The target is a bacterial oxidoreductase of the DsbA family, whose members typically introduce disulfide bonds into other proteins.

Target sequence: MALKVTVFSDFVCPFCYIGLETMRKLAPEFGVDLQWRGFEIHPEWPAEGIEAEKVYARMMSPQARAAVWQRISAMAEAVGVRMTPPARLTNSHAALMAAEYAQEEGRGEVFERSVYRAYFEEGANIGDIEVLKKLGAEAGLAPELVAEAARSPKYDLKLKNNALVASRHGVTGVPTFFIGDFPLVGAQSEDVMRQILARASQRLASQQ

The starting design, a 71-residue minibinder: MKEFLKEVEEVLDNKELSYEEKEKKLEEIFEKFLKKKDPDFLLPYLFYNGFNKKGFIQFAKNQYEIKKLLR

Structure prediction before any mutation:
Amino acid sequence: MALKVTVFSDFVCPFCYIGLETMRKLAPEFGVDLQWRGFEIHPEWPAEGIEAEKVYARMMSPQARAAVWQRISAMAEAVGVRMTPPARLTNSHAALMAAEYAQEEGRGEVFERSVYRAYFEEGANIGDIEVLKKLGAEAGLAPELVAEAARSPKYDLKLKNNALVASRHGVTGVPTFFIGDFPLVGAQSEDVMRQILARASQRLASQQ
Amino acid sequence: MKEFLKEVEEVLDNKELSYEEKEKKLEEIFEKFLKKKDPDFLLPYLFYNGFNKKGFIQFAKNQYEIKKLLR
């Protein structure tokens, strides 16, 4: 009996990367069956990217931004990933469509993790089709089919459906996990996540 | 962030406030902390909901429910 967990997630969200790696670390312990659903939080960002400073400077000083990223980096290190602040903020729509295709091919987790790594560890432009093709090939997908998927009406419709499902369940941001019917908004520490999963696992076992 | 969530908890635990009164106070608390420009508040605000007050208040309510669940 698997514990079903759904996550709404976007590639441009650092807390999504952290939260997913935390869940994946704990998943074997609780028999988690994780379903990933792409959820675009910045459709207004251009595919060629925008300088991160232009977005953040309106809200915080350079010193405050650096302090914030030191804390994000510390959270990432706790789950075994290294993150750096992206110099360019890119639209994730094409990457999310490619991820829907990757999931259909049974390569979803591998592809999704490579996109997060490319964006947050390597500073890659994940709005660039050539970047997505390379990541697809590394995940065992045909690069040309990744490129087709990244502009496909079929996968655009799947993303729209994810947004509708999210809206029905009150999802207003990412990451949002559903552990059964229980919503868990934001990245949680490993300890908090473990406690929630333990309670959900006990509840599932008692329903025999 | 701890200060913000503590104030949210105090509002949500107050049995003498109606639903509408709680919502109004939560918005006031949000605006107060937004004006402080505290990076520990601004960072989740930027990423959880892309500059959306309503969604960030729902994030705070969810943290409250998690705390109550775990005791």

The site on the target includes a hydrophobic patch around F15, Y56, M59 and V68, a loop at T172 to V174, and a strand at F182 to V185 beside the helix bearing I196 and R199. The binder faces it with helices 3 and 4. Every edit is made in the binder, and each variant is built on and compared with the running best, initially the starting design. All structures and outcomes here come from computation, not from experiment.

## Variant 1: K35E

Problem: What does the charge reversal K35E in helix 2 do?

Solution: The variant ranks about the same. Neither lysine nor glutamate makes a lasting contact with the target, which probably explains why the charge matters so little. The starting design stays.

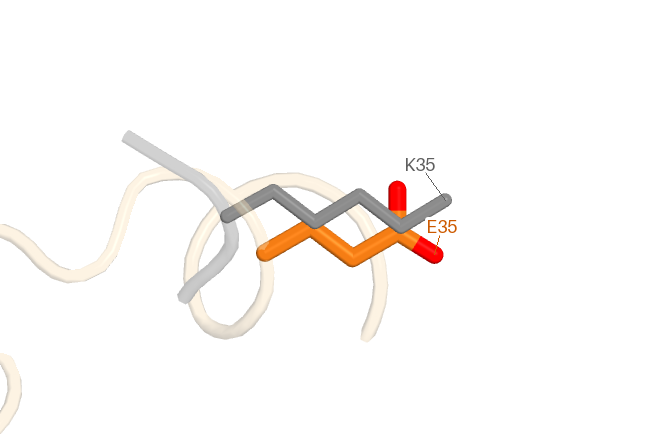
K35E, with the old side chain gray and the new one orange; target residues, blue in close-ups, are too distant to appear here. Only one of the repeated predictions is pictured each time, with dashes for its possible hydrogen bonds; the text follows the consensus of the predictions, so the two can differ.

## Variant 2: D40E/L70A

Problem: How does D40E/L70A fare, lengthening an acid in helix 3 and trimming a leucine in helix 4?

Solution: It ranks worse and is dropped. Binder E40 keeps the salt bridge to target R71. Binder L70 lies against target Q195, I196 and R199, whereas alanine only grazes V192 and Q195. Lost hydrophobic contact is the likely cost, though the edits are not separated.

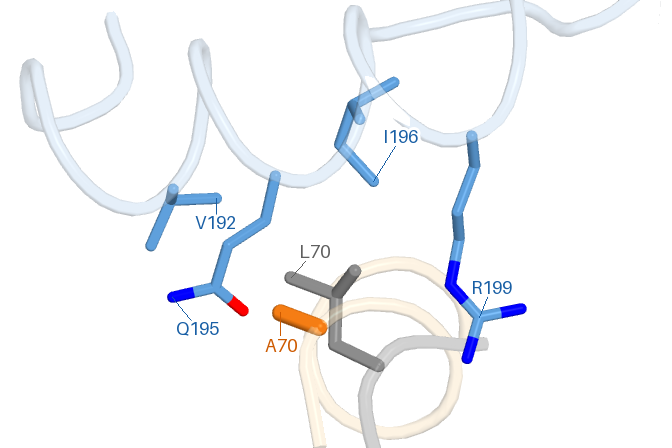
L70A with target V192, Q195, I196 and R199.

## Variant 3: N49A

Problem: What follows when N49A removes an amide from helix 3?

Solution: The ranking is essentially unchanged, and the edit is not kept. The asparagine only brushes target T172 and G173, and alanine is similarly loose against I41 and T172. In this design the amide seems to contribute little.

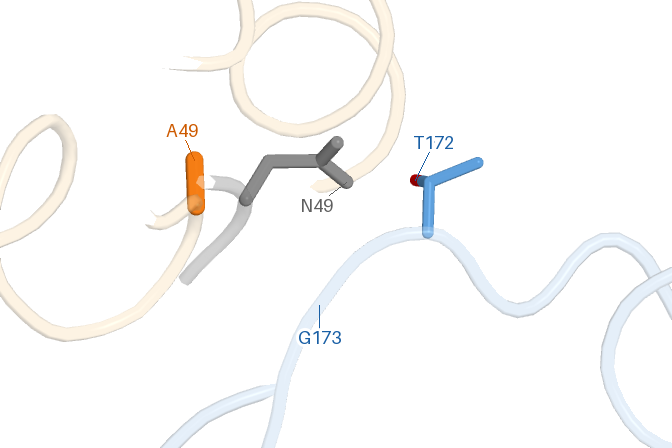
N49A with target T172 and G173.

## Variant 4: D40V

Problem: D40V replaces the helix 3 acid with a small hydrophobic residue. What is the effect?

Solution: The variant ranks level with the running best, which stays. The salt bridge to target R71 gives way to contact with V68. The pose shifts, moving binder L43 from target F15, V68 and I72 to M59 and M60. The new contacts may offset the lost ones.

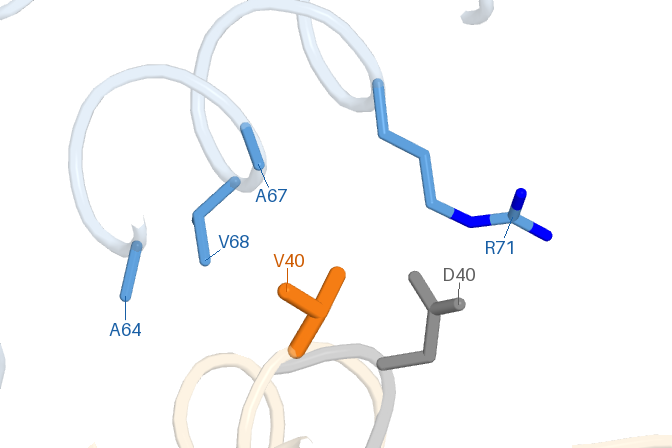
D40V with target A64, A67, V68 and R71.

## Variant 5: E23L/Y48F

Problem: E23L/Y48F removes a charge from helix 2 and a hydroxyl from helix 3. Where does it rank?

Solution: It ranks about the same, so neither edit is carried forward. Binder position 23 stays off the interface. Binder Y48 touches target F15, P175 and G186 and hydrogen bonds to the backbone of V174 and A187. In a shifted pose, phenylalanine instead settles among target P14, F15, Y56, V68, W69 and I72, apparently an even trade of polar bonds for hydrophobic burial.

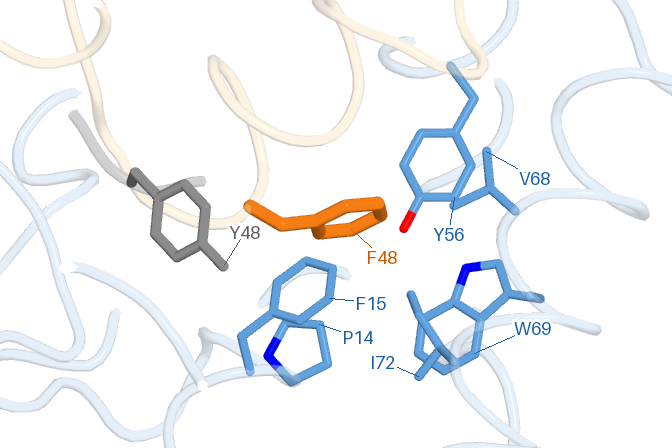
Y48F, with the old binder overlaid on the new pose, among target P14, F15, Y56, V68, W69 and I72.

## Variant 6: P44H/Y48Q

Problem: What comes of placing histidine and glutamine in helix 3 through P44H/Y48Q?

Solution: This variant ranks better and becomes the running best. Binder H44 rests against target F15, which proline only skims. Binder Q48 gives up the tyrosine's ring contacts but keeps the backbone-to-backbone hydrogen bond with target V174. Histidine may offer F15 a better partner, and replacing proline may ease the helix, but the gain belongs to the pair.

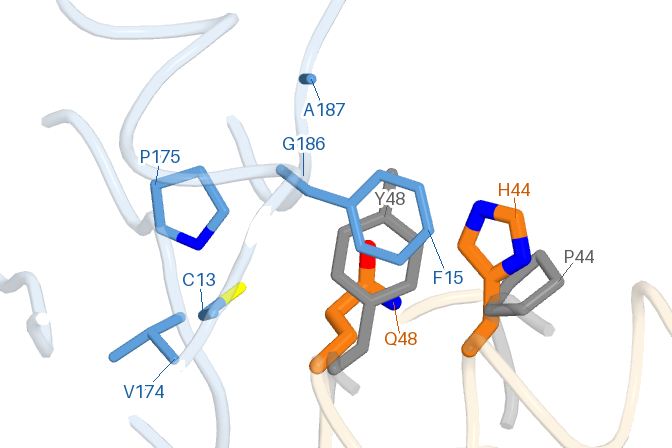
P44H and Y48Q with target C13, F15, V174, P175, G186 and A187.

## Variant 7: K37E

Problem: How does the design respond to K37E, a charge reversal in the loop before helix 3?

Solution: It ranks far worse, and lysine stays. Binder K37 lightly touches target R58 and M59, while glutamate has no stable partner, and binder L42 loses target M59. These modest changes do not readily explain so large a fall.

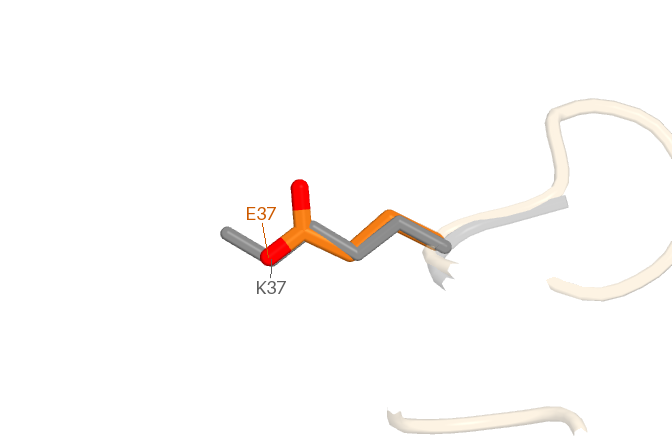
K37E, with the old binder overlaid on the new pose and no target residue near enough to draw.

## Variant 8: E31D

Problem: Does shortening a helix 2 acid with E31D change anything?

Solution: The ranking holds steady, and so does the running best. Neither acid engages the target and the charge is preserved, so the interface presumably sees little difference.

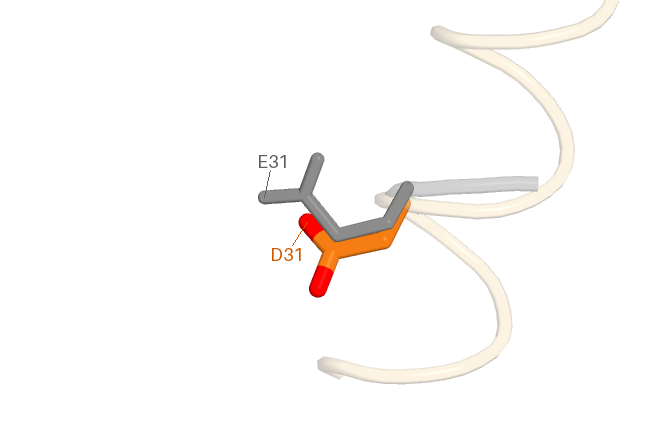
E31D, with no target residue in range.

## Variant 9: F59E

Problem: F59E exchanges an aromatic ring in helix 4 for an acid. What results?

Solution: The variant ranks far worse and is discarded. Both side chains touch target V185, but a carboxylate is costly to strip of water and probably makes a poor cover for valine. The hydrogen bond from binder Q63 to target Q188 also disappears.

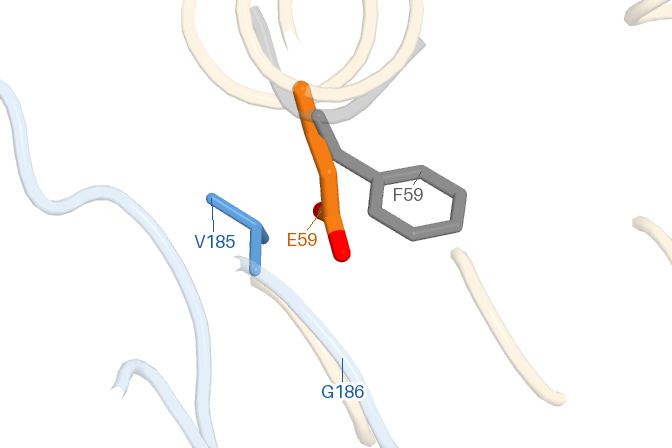
F59E with target V185 and G186.

## Variant 10: L70Y

Problem: What happens when L70Y puts a larger, aromatic residue at the end of helix 4?

Solution: Tyrosine ranks far worse, so leucine remains. In the running best, leucine fits against target V192, Q195, I196 and R199; tyrosine retains only I196 and R199. Binder Q63 again loses target Q188. The long, flat ring seems ill suited to this helical surface.

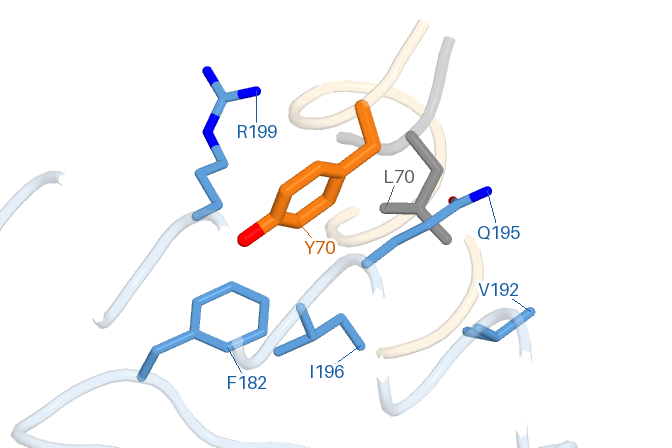
L70Y with target F182, V192, Q195, I196 and R199.

## Variant 11: F47V/N62V

Problem: How does F47V/N62V, with a valine in each interface helix, compare?

Solution: It ranks worse and is set aside. Binder V47 still meets target P14 and F15 but lacks phenylalanine's reach to Y56 and L89. Binder V62 touches target V185 but loses asparagine's hydrogen bonds to the backbone of P183 and V185. Either loss could account for the decline.

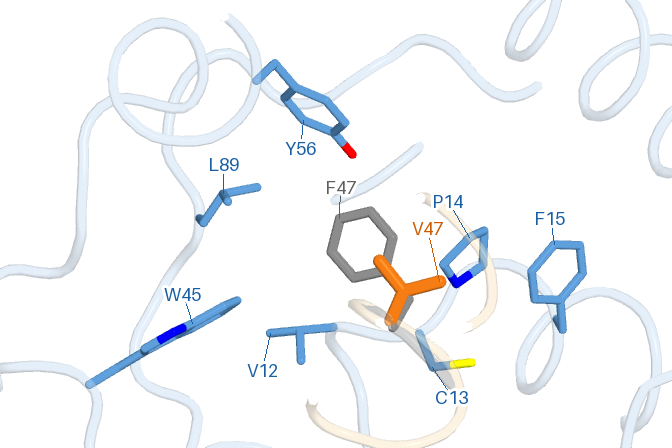
F47V with target V12, C13, P14, F15, W45, Y56 and L89.

## Variant 12: N62Q/L69F

Problem: N62Q/L69F enlarges two side chains in helix 4. What does that bring?

Solution: The pair ranks far worse and is not kept. Binder F69 adds target I196, A200 and R203 to leucine's contacts with F182 and R199. However, binder Q62 loses the hydrogen bond to target V185, and binder Q63 the one to target Q188. The extra bulk may disturb how helix 4 sits along the strand, outweighing the added contact.

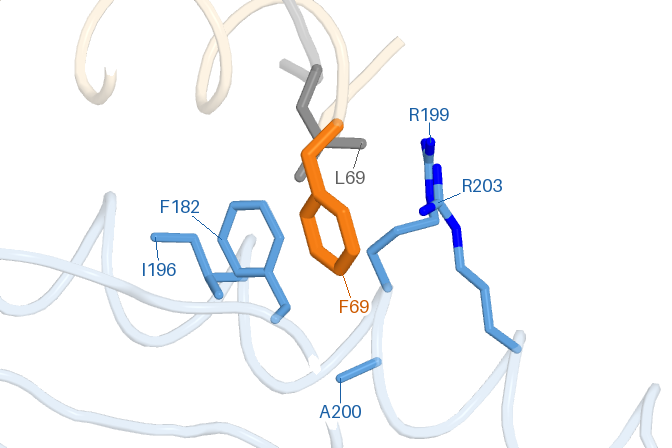
L69F with target F182, I196, R199, A200 and R203.

## Variant 13: L46S/Q48Y

Problem: Where does L46S/Q48Y land, introducing serine and restoring tyrosine in helix 3?

Solution: It ranks worse, leaving the running best in place. Binder S46 keeps the backbone hydrogen bond to target H42 but loses leucine's packing against H42 and M59. Binder Y48 lies along target G173, V174 and V185 without the backbone bond to V174. Both changes are plausible costs.

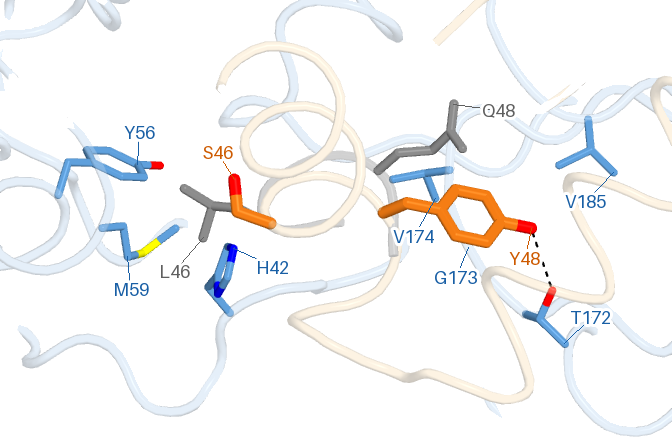
L46S and Q48Y with target H42, Y56, M59, T172, G173, V174 and V185.

## Variant 14: E23L

Problem: What does E23L in helix 2 do on its own?

Solution: The variant ranks better, and E23L joins P44H/Y48Q in the running best. Neither side chain has a persistent target contact, but binder N49 gains a hydrogen bond to the backbone of target T172. The effect is presumably indirect and may depend on context, since E23L brings no gain alongside Y48F in variant 5.

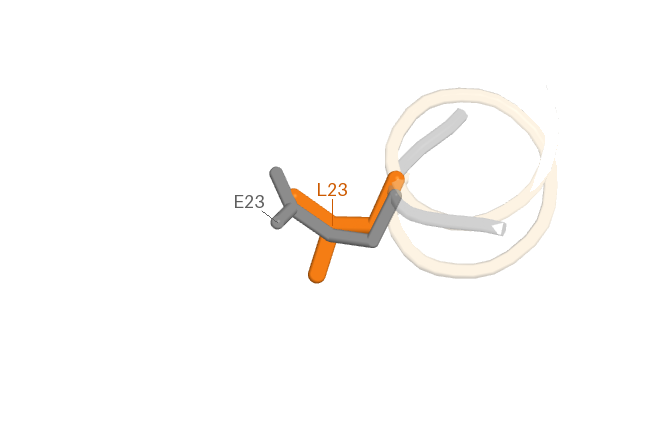
E23L, with no target residue close enough to show.

## Variant 15: Y19E/L43I

Problem: Y19E/L43I adds an acid to helix 2 and swaps a helix 3 leucine for its isomer. How does it do?

Solution: It ranks far worse and is dropped. Binder position 19 is off the interface either way. Binder L43 nestles against target Y56, V68 and I72, while isoleucine meets F15, V68 and R71. Binder P39 also loses target M60 and A64. Helix 3 may be seated less well, and losing the tyrosine could unsettle the binder's own fold.

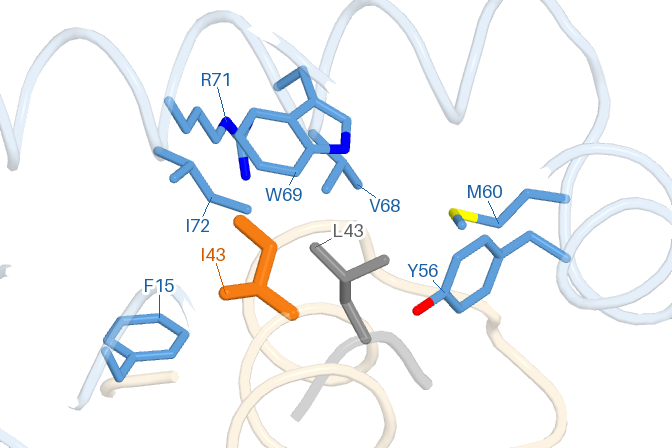
L43I with target F15, Y56, M60, V68, W69, R71 and I72.

## Variant 16: H44F/F47S

Problem: What if H44F/F47S moves a phenylalanine one turn back along helix 3?

Solution: The result ranks far worse, and neither edit stays. Binder F44 touches target F15 just as histidine does. Binder F47 spans target C13, P14, F15, Y56 and L89, of which serine keeps only F15. Emptying this pocket is the likely cause, consistent with variant 11, although neither variant isolates position 47.

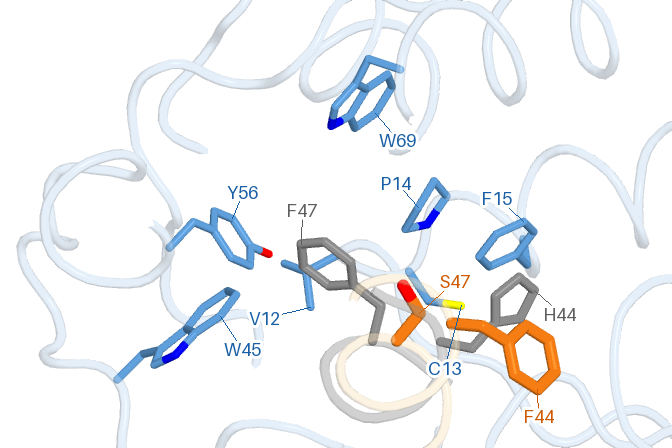
H44F and F47S with target V12, C13, P14, F15, W45, Y56 and W69.

## Variant 17: L43I

Problem: How does L43I fare without Y19E?

Solution: Alone it ranks worse, so leucine is retained. Isoleucine again trades target Y56 and I72 for F15 and R71, and a regained salt bridge between binder D40 and target R71 does not compensate. Branching next to the backbone probably fits this patch less well. The steeper fall in variant 15 suggests that Y19E adds a cost there.

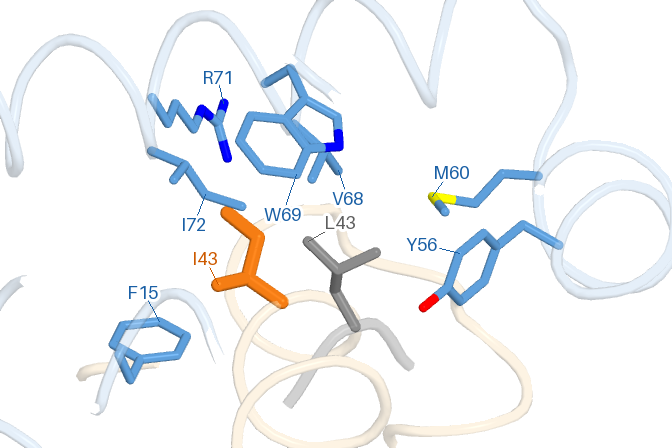
L43I among target F15, Y56, M60, V68, W69, R71 and I72.

## Variant 18: N49A

Problem: What does N49A do in the present running best?

Solution: This time it ranks far worse and is rejected. Binder N49 now hydrogen bonds to the backbone of target T172, while alanine holds no contact. Binder P39 and L42 also lose their hold around target M59, M60 and A64. The contrast with variant 3 suggests that the amide matters once it is positioned to form that bond.

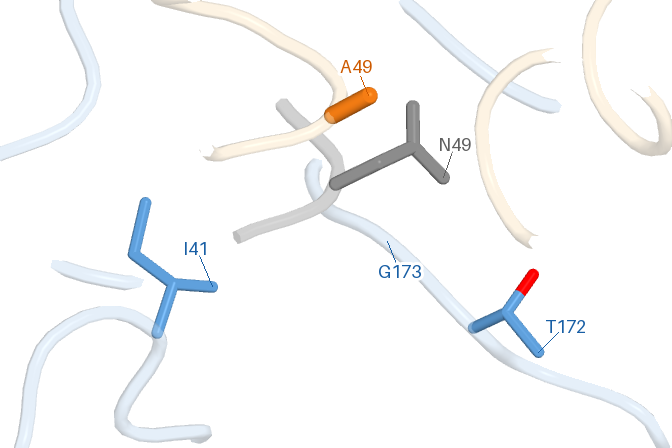
N49A with target I41, T172 and G173.

## What the target wants

The overall best is variant 14, carrying E23L/P44H/Y48Q. It ranks far better than the starting design, and its interface is predicted with confidence.

Final sequence: MKEFLKEVEEVLDNKELSYEEKLKKLEEIFEKFLKKKDPDFLLHYLFQNGFNKKGFIQFAKNQYEIKKLLR

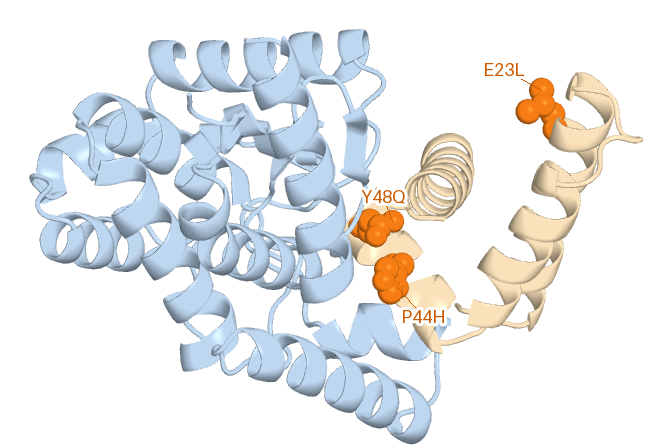
The final complex, with the target pale blue, the binder pale orange and the side chains changed by E23L/P44H/Y48Q as orange spheres.

On binder helix 3, the predictions favor well-fitted hydrophobic residues: phenylalanine at 47 for the target pocket of P14, F15, Y56 and L89, leucine at 43 against target Y56, V68 and I72, and leucine at 46 over target H42 and M59. Polar residues complete this face, with binder H44 against target F15, binder Q48 paired by backbone with target V174, and binder N49 bonded to target T172. The evidence for binder positions 44, 46, 47 and 48 comes only from paired edits.

On helix 4, they favor phenylalanine at 59 over target V185, amides at 62 and 63 that bond to the target's strand backbone and Q188, and aliphatic residues at 66, 69 and 70 covering target F182, L184, I196 and R199. Away from the interface, leucine at binder position 23 helps in this background, while the salt bridge from binder D40 appears dispensable.

The predictions argue against acids at binder positions 37 and 59, isoleucine at 43, tyrosine at 70, and removing the amide at 49 once it is bonded. Less directly, they disfavor shrinking 46, 47 or 70 and replacing N62. Throughout, a close hydrophobic fit and hydrogen bonds to the target's backbone appear to count for more than added bulk.